# Antibody swaps against a sugar metabolism transcriptional regulator

The target, a regulator from Gammaproteobacteria: MSILMELRNYLAERKRASLKDLATHFDTTDDAMRGMLEKWEQKGKVSRCAQPDCGGCTIGCAAGPGEIYEWVER

The starting antibody Fv: VH: EVQLLQSGAELVRPGALVKLSCKASGFIFTELFIHWVKQRPEQGLEWFGWINARSGVAIYDPKFQGKASITADTSSNTAYLQLSSLTSEDTAVYYCAGRYRGDYEKLYWGQGTSVTVSS VL: DVLMTQTPLSLPVSLGDQASISCRSSQSLLLDPNYNDLEWYLQKPGQSPKLLIYKASNRASGVPDRFSGSGSGTDFTLKISRVEAEDLGVYYCFQNLHLYATFGGGTKLEIK

Here is the predicted structure of the unmutated complex.
Amino acid sequence: MSILMELRNYLAERKRASLKDLATHFDTTDDAMRGMLEKWEQKGKVSRCAQPDCGGCTIGCAAGPGEIYEWVER
Amino acid sequence: EVQLLQSGAELVRPGALVKLSCKASGFIFTELFIHWVKQRPEQGLEWFGWINARSGVAIYDPKFQGKASITADTSSNTAYLQLSSLTSEDTAVYYCAGRYRGDYEKLYWGQGTSVTVSS
Amino acid sequence: DVLMTQTPLSLPVSLGDQASISCRSSQSLLLDPNYNDLEWYLQKPGQSPKLLIYKASNRASGVPDRFSGSGSGTDFTLKISRVEAEDLGVYYCFQNLHLYATFGGGTKLEIK
């Protein structure tokens, strides 16, 4: 299974994770991980939230500490 | 009703730099992912990379690393492709193509921009 | 890098013929059990590519029902039941599942 598919499955299970935690978990750089997450964003599976407590994060989570990604239910 | 309108043809010299534009009209620009595709004369389609217009994050095929820079300007609803250190291998038509977040069916193509690198 | 191999490279036909085009991917395009991230495009001379089929088998809006896509995993087929003059051009398969998207090499559908 490719790292891209493993990332999808990982977020589907955990629901949300920081970019840094994801990069660490998959032993890759922040830039490489960000690229993979953009793939899942286009497919509507993942959404970026710039704020740490952005539950059900969608567009408009403006600049805050860290990059948080959430699994998009359904 | 929606349109991706690309900039006009370019005739440039080897070693030069060119910046191509792709203006999105009628779209919600921040919801687009914009692909760039190269087609050399009498040859097939070759994917360059894409950009998330909302975040400005671009991904490049490694073959174009250092050749291409993809950016987006949300104030003008325009994506850009910058090509540097041009050679005859860069003579091609360059397309932009846009797809909305979460959309699997609709891909909107620009009309293409012809770039000719001539000494 | 995901290689997309199309056959044949050139497909001469008479109008009204059935045409069949193959695309083979070096890696699986299966995203979910019934979802393959494989698209078919037609590029007519002097025009931008036009989407025909998405998710391997779904016709895009406005595409005639004489076009059909099938296949799963690594092997995919585009069929045209009755070729019309407007179908002539170059057909490309395309994947955007893997990190770097790739096109097949193209199949030119032309009058014999």

The site centers on a helical stretch of the target, where acidic E38 and E41 sit among basic K39 and K43, aromatic W40 and polar Q42. Antibody residues are marked VH or VL and numbered sequentially along each chain; unmarked residues are the target's.

All structures and outcomes here are computed predictions, not measurements. Each round is compared with the parent sequence, the best design up to that point.

## 1. VH L107M

The predicted verdict on VH L107M is an equivalent binder. Neither side chain makes steady target contact from this CDR-H3 position, and losing the backbone hydrogen bond between VH D103 and Q42 costs little. The parent sequence stays.

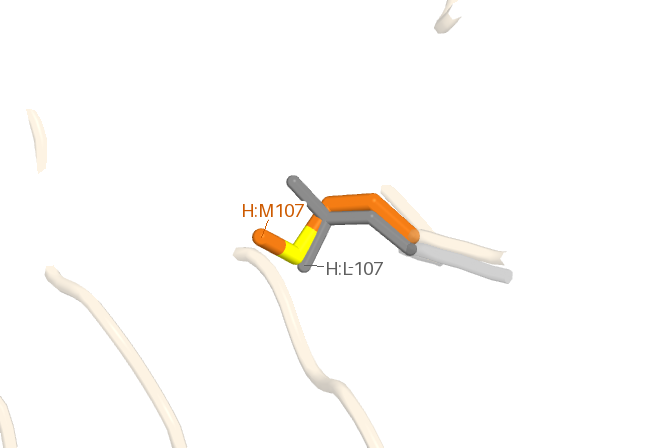
VH L107M, with no target residue in range; close-ups show old side chains in gray, new ones in orange and target residues in blue. Only one of the repeated predictions is pictured each time, with dashes for its possible hydrogen bonds; some don't hold up in repeat predictions, and the text doesn't count them.

## 2. VL D37W/L99R

The predicted outcome of VL D37W/L99R is a large loss, with no reliable bound structure. In the parent sequence, VL D37 (CDR-L1) forms a salt bridge with K43, and VL L99 (CDR-L3) rests against M36. Tryptophan removes a complementary charge and arginine puts charge against a hydrophobic residue, so either could be responsible.

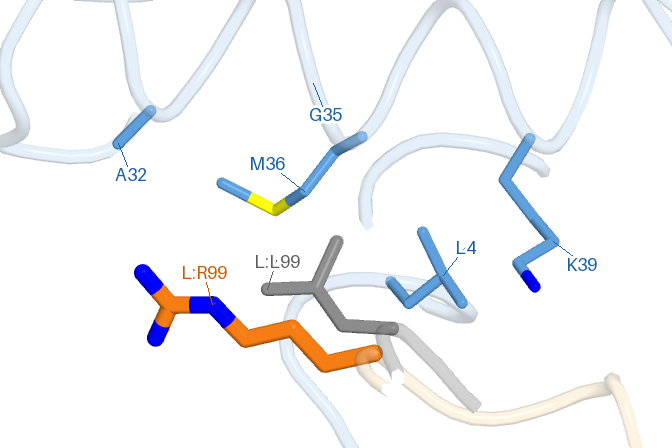
VL L99R overlaid on the parent sequence's pose, near target L4, M36 and K39.

## 3. VH E31D and VL L99E

With VH E31D and VL L99E, the antibody is expected to bind more loosely. VH position 31 in CDR-H1 has no steady contact either way. VL E99 gives up leucine's M36 contact and only grazes K39, while the VH D103 bond to Q42 disappears. Lost hydrophobic packing is a plausible cause, though not isolated.

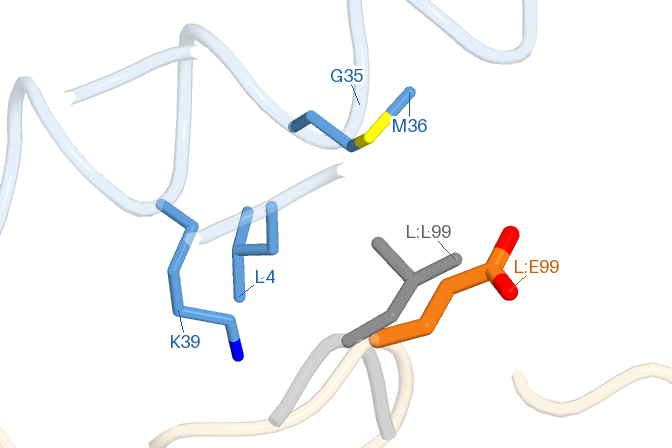
VL L99E beside target L4, G35, M36 and K39.

## 4. VH N52R

Predicted binding with VH N52R worsens. This CDR-H2 asparagine hydrogen-bonds to E38 and E41, and arginine forms salt bridges with both. However, VH R101 loses its own bridge to E41, and VH Y100 and D103 lose backbone bonds to Q42. The longer side chain seems to compete with CDR-H3, outweighing new VL contacts with Q42 and W40.

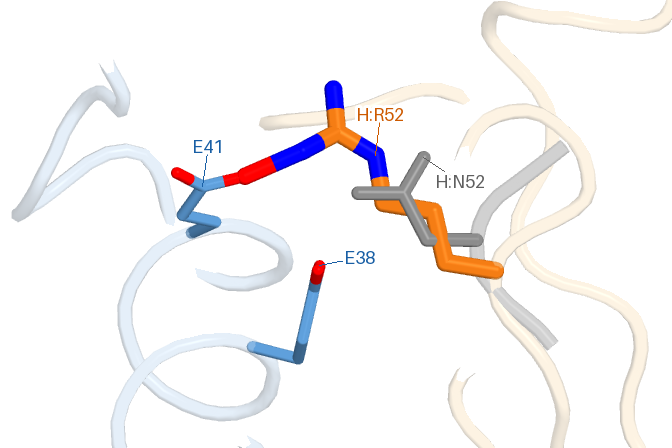
VH N52R with target E38 and E41.

## 5. VH L107V and VL L31F

For VH L107V with VL L31F, the modelled verdict is an improved binder. VL L31 in CDR-L1 touches M5 and W40; phenylalanine lies against W40 and K45. VL L97 takes over M5 and VL N96 gains a hydrogen bond to Q42, while VH Y100 and D103 lose theirs.

An aromatic ring suits tryptophan and lysine's aliphatic stem, but VH V107, though without steady contact, may contribute too. Both swaps enter the parent sequence.

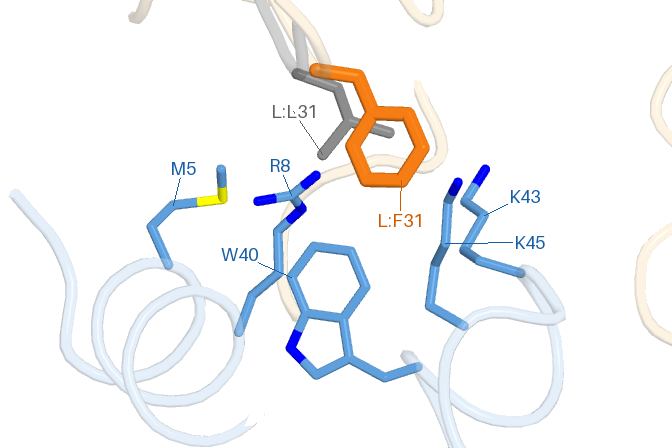
VL L31F among target M5, W40, K43 and K45.

## 6. VH G102S

The computed outcome of VH G102S is a loss. The backbone-to-backbone hydrogen bond from this CDR-H3 position to Q42 survives, and VH R54 gains a salt bridge with E41, so the contacts don't explain it. The loop may need glycine's conformational freedom.

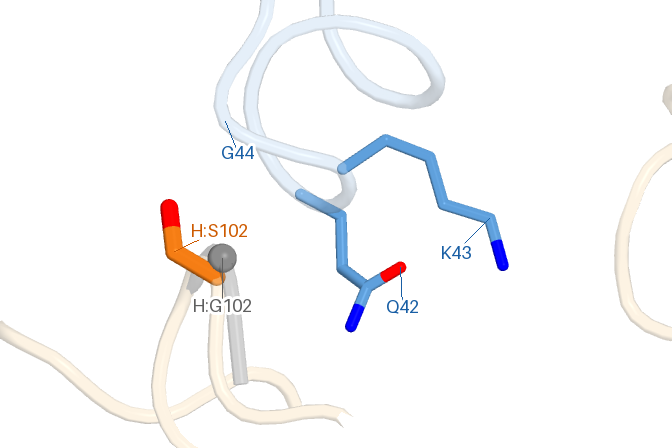
VH G102S beside target Q42, K43 and G44.

## 7. VH F33K and VL N96E

Once VH F33K and VL N96E go in, predicted binding is far weaker, and the complex cannot be modelled dependably. VH F33 (CDR-H1) normally lies against E41 and Q42, while VL N96 (CDR-L3) hydrogen-bonds to K39, Q42 and K43. The new charges look complementary to the site, but probably cannot replace the ring's packing or the amide's bonding pattern.

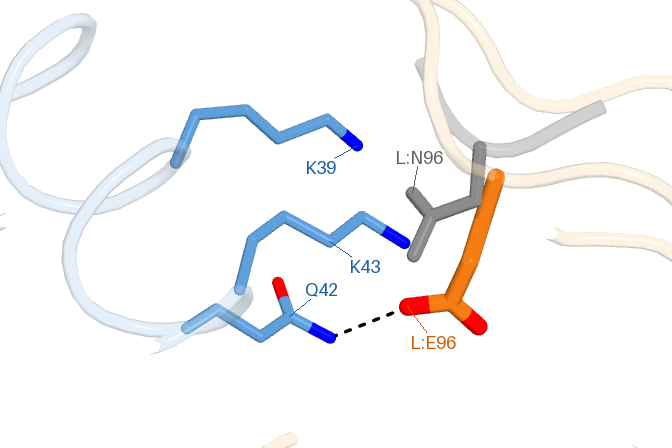
VL N96E with target K39, Q42 and K43.

## 8. VH E105S and VL N36S

Modelled binding with VH E105S and VL N36S improves. Neither position, in CDR-H3 and CDR-L1 respectively, steadily contacts the target before or after. Elsewhere, VH H35 gains a hydrogen bond to Q42 as VH W50 leaves it, and VH R54 bridges to E41. The smaller side chains may let the loops settle differently. Both are carried forward.

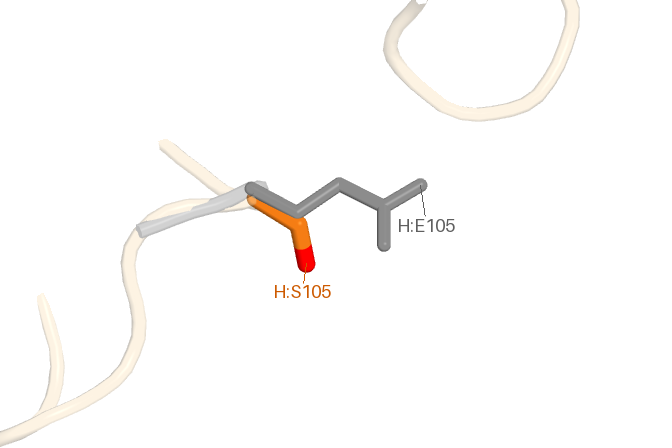
VH E105S, with no target residue close enough to draw.

## 9. VL N58D

VL N58D is predicted to give an equivalent binder. This CDR-L2 position makes no lasting contact as either amide or acid, so the added charge has no evident partner. The parent sequence is unchanged.

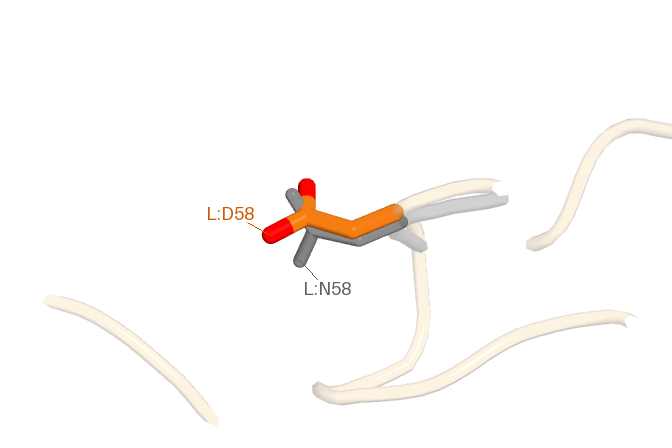
VL N58D, with no target residue nearby.

## 10. VL D37N

For target engagement, VL D37N brings a large predicted loss. Asparagine is nearly aspartate's size and still reaches K43, but the salt bridge becomes a neutral hydrogen bond. With only this swap made, the result points strongly to the negative charge itself.

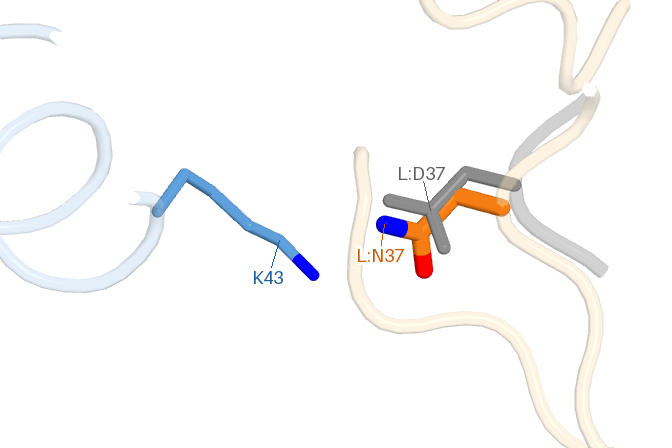
VL D37N facing target K43.

## 11. VH R101Y

Carrying VH R101Y, the antibody is expected to bind more loosely. The CDR-H3 arginine lies along E41 and forms a salt bridge with it, whereas tyrosine rests against Q42. Aromatic packing apparently doesn't compensate for the lost charge pair.

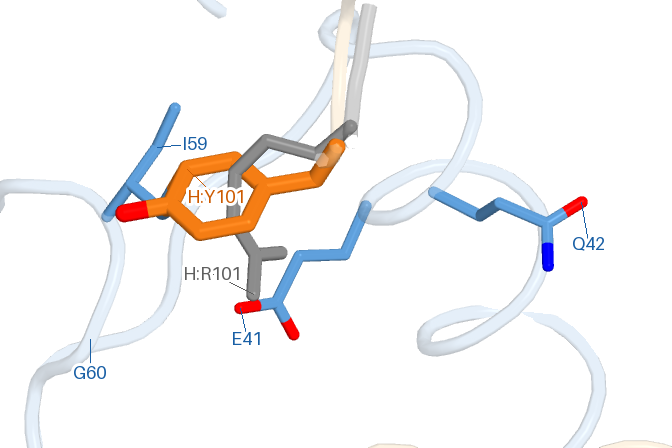
VH R101Y near target E41, Q42, I59 and G60.

## 12. VL F31Q/D37W

Predicted binding with VL F31Q/D37W worsens sharply, and no trustworthy pose emerges. The swaps remove the ring that covers W40 and K45, at a position also making a backbone bond to R8, along with the acid opposite K43. Given round 10, the lost charge could suffice, so glutamine's own effect is unknown.

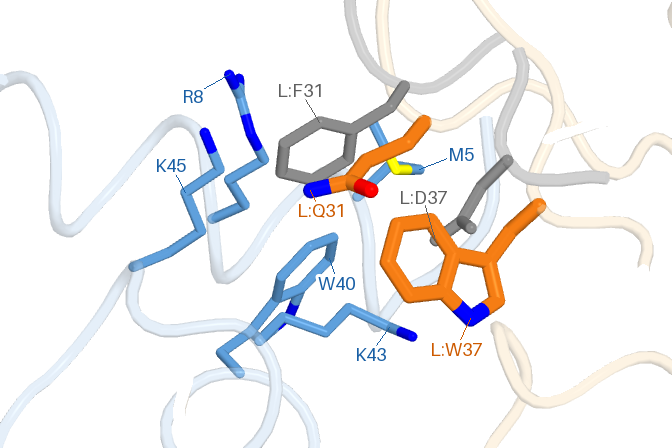
VL F31Q/D37W with target R8, W40, K43 and K45.

## 13. VH A58T

The computed verdict on VH A58T is an improved binder. Neither alanine nor threonine holds a target contact from this CDR-H2 position, and the only change is that VH N52 stops packing against E38 while keeping its hydrogen bond. The contacts don't account for the gain, though threonine might steady the local strand. It joins the parent sequence.

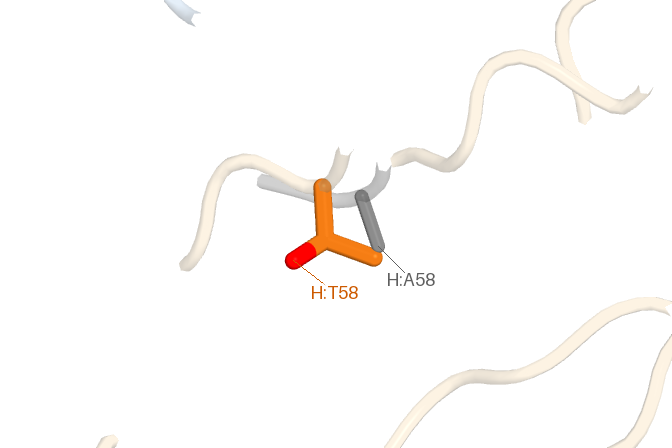
VH A58T, with no target residue in range.

## 14. VH Y104F and VL D37G

The modelled outcome of VH Y104F with VL D37G is a large loss, leaving the binding pose uncertain. Both original residues grip K43: VH Y104 (CDR-H3) lies against it and hydrogen-bonds to its backbone, while VL D37 pairs with its charge. Hydroxyl and carboxylate go together here, so the hydroxyl's importance remains open.

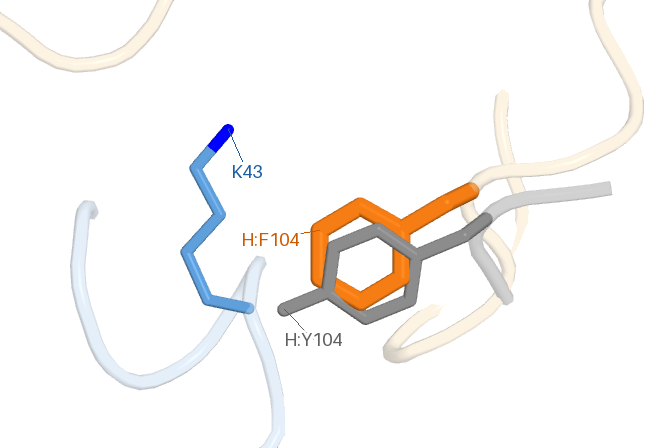
VH Y104F beside target K43.

## 15. VH S55F and VL F31I

With VH S55F and VL F31I in place, the antibody should bind more loosely, according to the prediction. VH S55 (CDR-H2) trades its hydrogen bond to E38 for phenylalanine packing against R48. VL I31 keeps W40 and touches K43, but lets go of K45 and R8. The VH H35 bond to Q42 and VH R54 bridge to E41 also vanish. Either swap could be behind the decline.

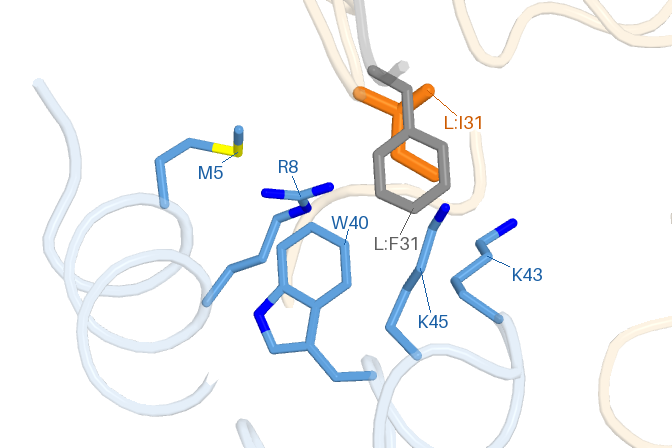
VL F31I among target R8, W40, K43 and K45.

## 16. VH A53P

Predicted binding with VH A53P holds. Neither residue engages the target, and CDR-H2 appears to tolerate proline's rigidity here without benefiting. The parent sequence stays.

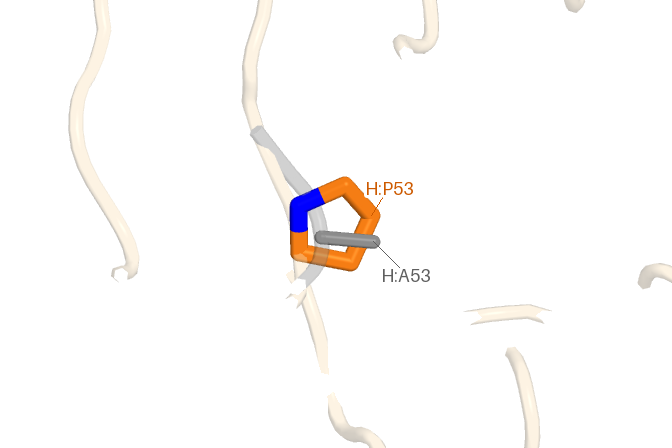
VH A53P, with no target residue close enough to show.

## 17. VH S55A and VL L99S

VH S55A with VL L99S gives a greatly impaired binder in the models. Alanine cannot make serine's hydrogen bond to E38 and only brushes E38 and R48. VL L99, by now resting on L4, becomes a serine that scarcely reaches K39. VH H35 and VL N96 also lose their bonds to Q42, and VL H98 leaves M5, suggesting that the combined damage spreads across the interface.

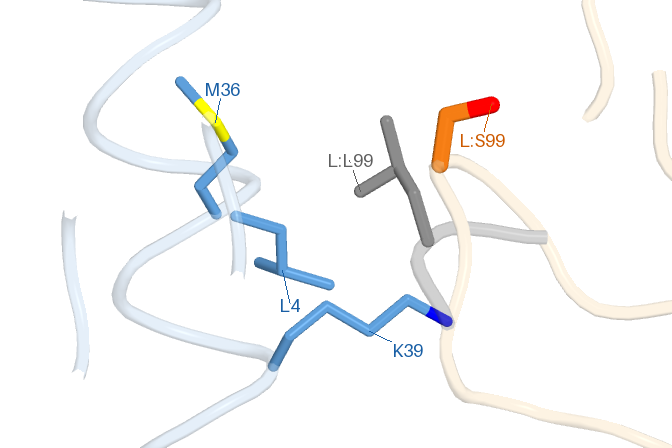
VL L99S near target L4, M36 and K39.

## What this target wants from a binder

The best design comes from round 13 and carries VH A58T/E105S/L107V and VL L31F/N36S. It is predicted to bind far better than the start, with a confidently modelled interface.

Its sequence: VH: EVQLLQSGAELVRPGALVKLSCKASGFIFTELFIHWVKQRPEQGLEWFGWINARSGVTIYDPKFQGKASITADTSSNTAYLQLSSLTSEDTAVYYCAGRYRGDYSKVYWGQGTSVTVSS VL: DVLMTQTPLSLPVSLGDQASISCRSSQSLLFDPNYSDLEWYLQKPGQSPKLLIYKASNRASGVPDRFSGSGSGTDFTLKISRVEAEDLGVYYCFQNLHLYATFGGGTKLEIK

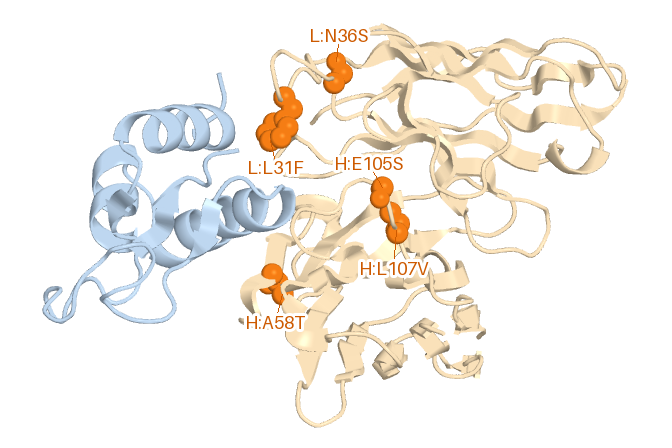
The final complex, with the target in pale blue, the binder in pale orange and side chains that differ from the start as orange spheres.

The predictions most clearly favor an acid at VL 37 opposite K43, arginine at VH 101 opposite E41, compact asparagine at VH 52 beside E38, and glycine at VH 102 against Q42.

On the less direct evidence of paired swaps, they favor aromatics at VL 31 over W40 and K45, at VH 33 against E41 and Q42, and at VH 104 along K43. They also favor serine at VH 55 for E38, an amide at VL 96 for K39, Q42 and K43, and leucine at VL 99 for the hydrophobic surface around L4 and M36. Positions without direct contact can help too, as threonine at VH 58 does.

The models argue against neutralizing VL 37 or VH 101, putting polar or charged residues at VL 99, and adding a salt bridge that displaces an existing one.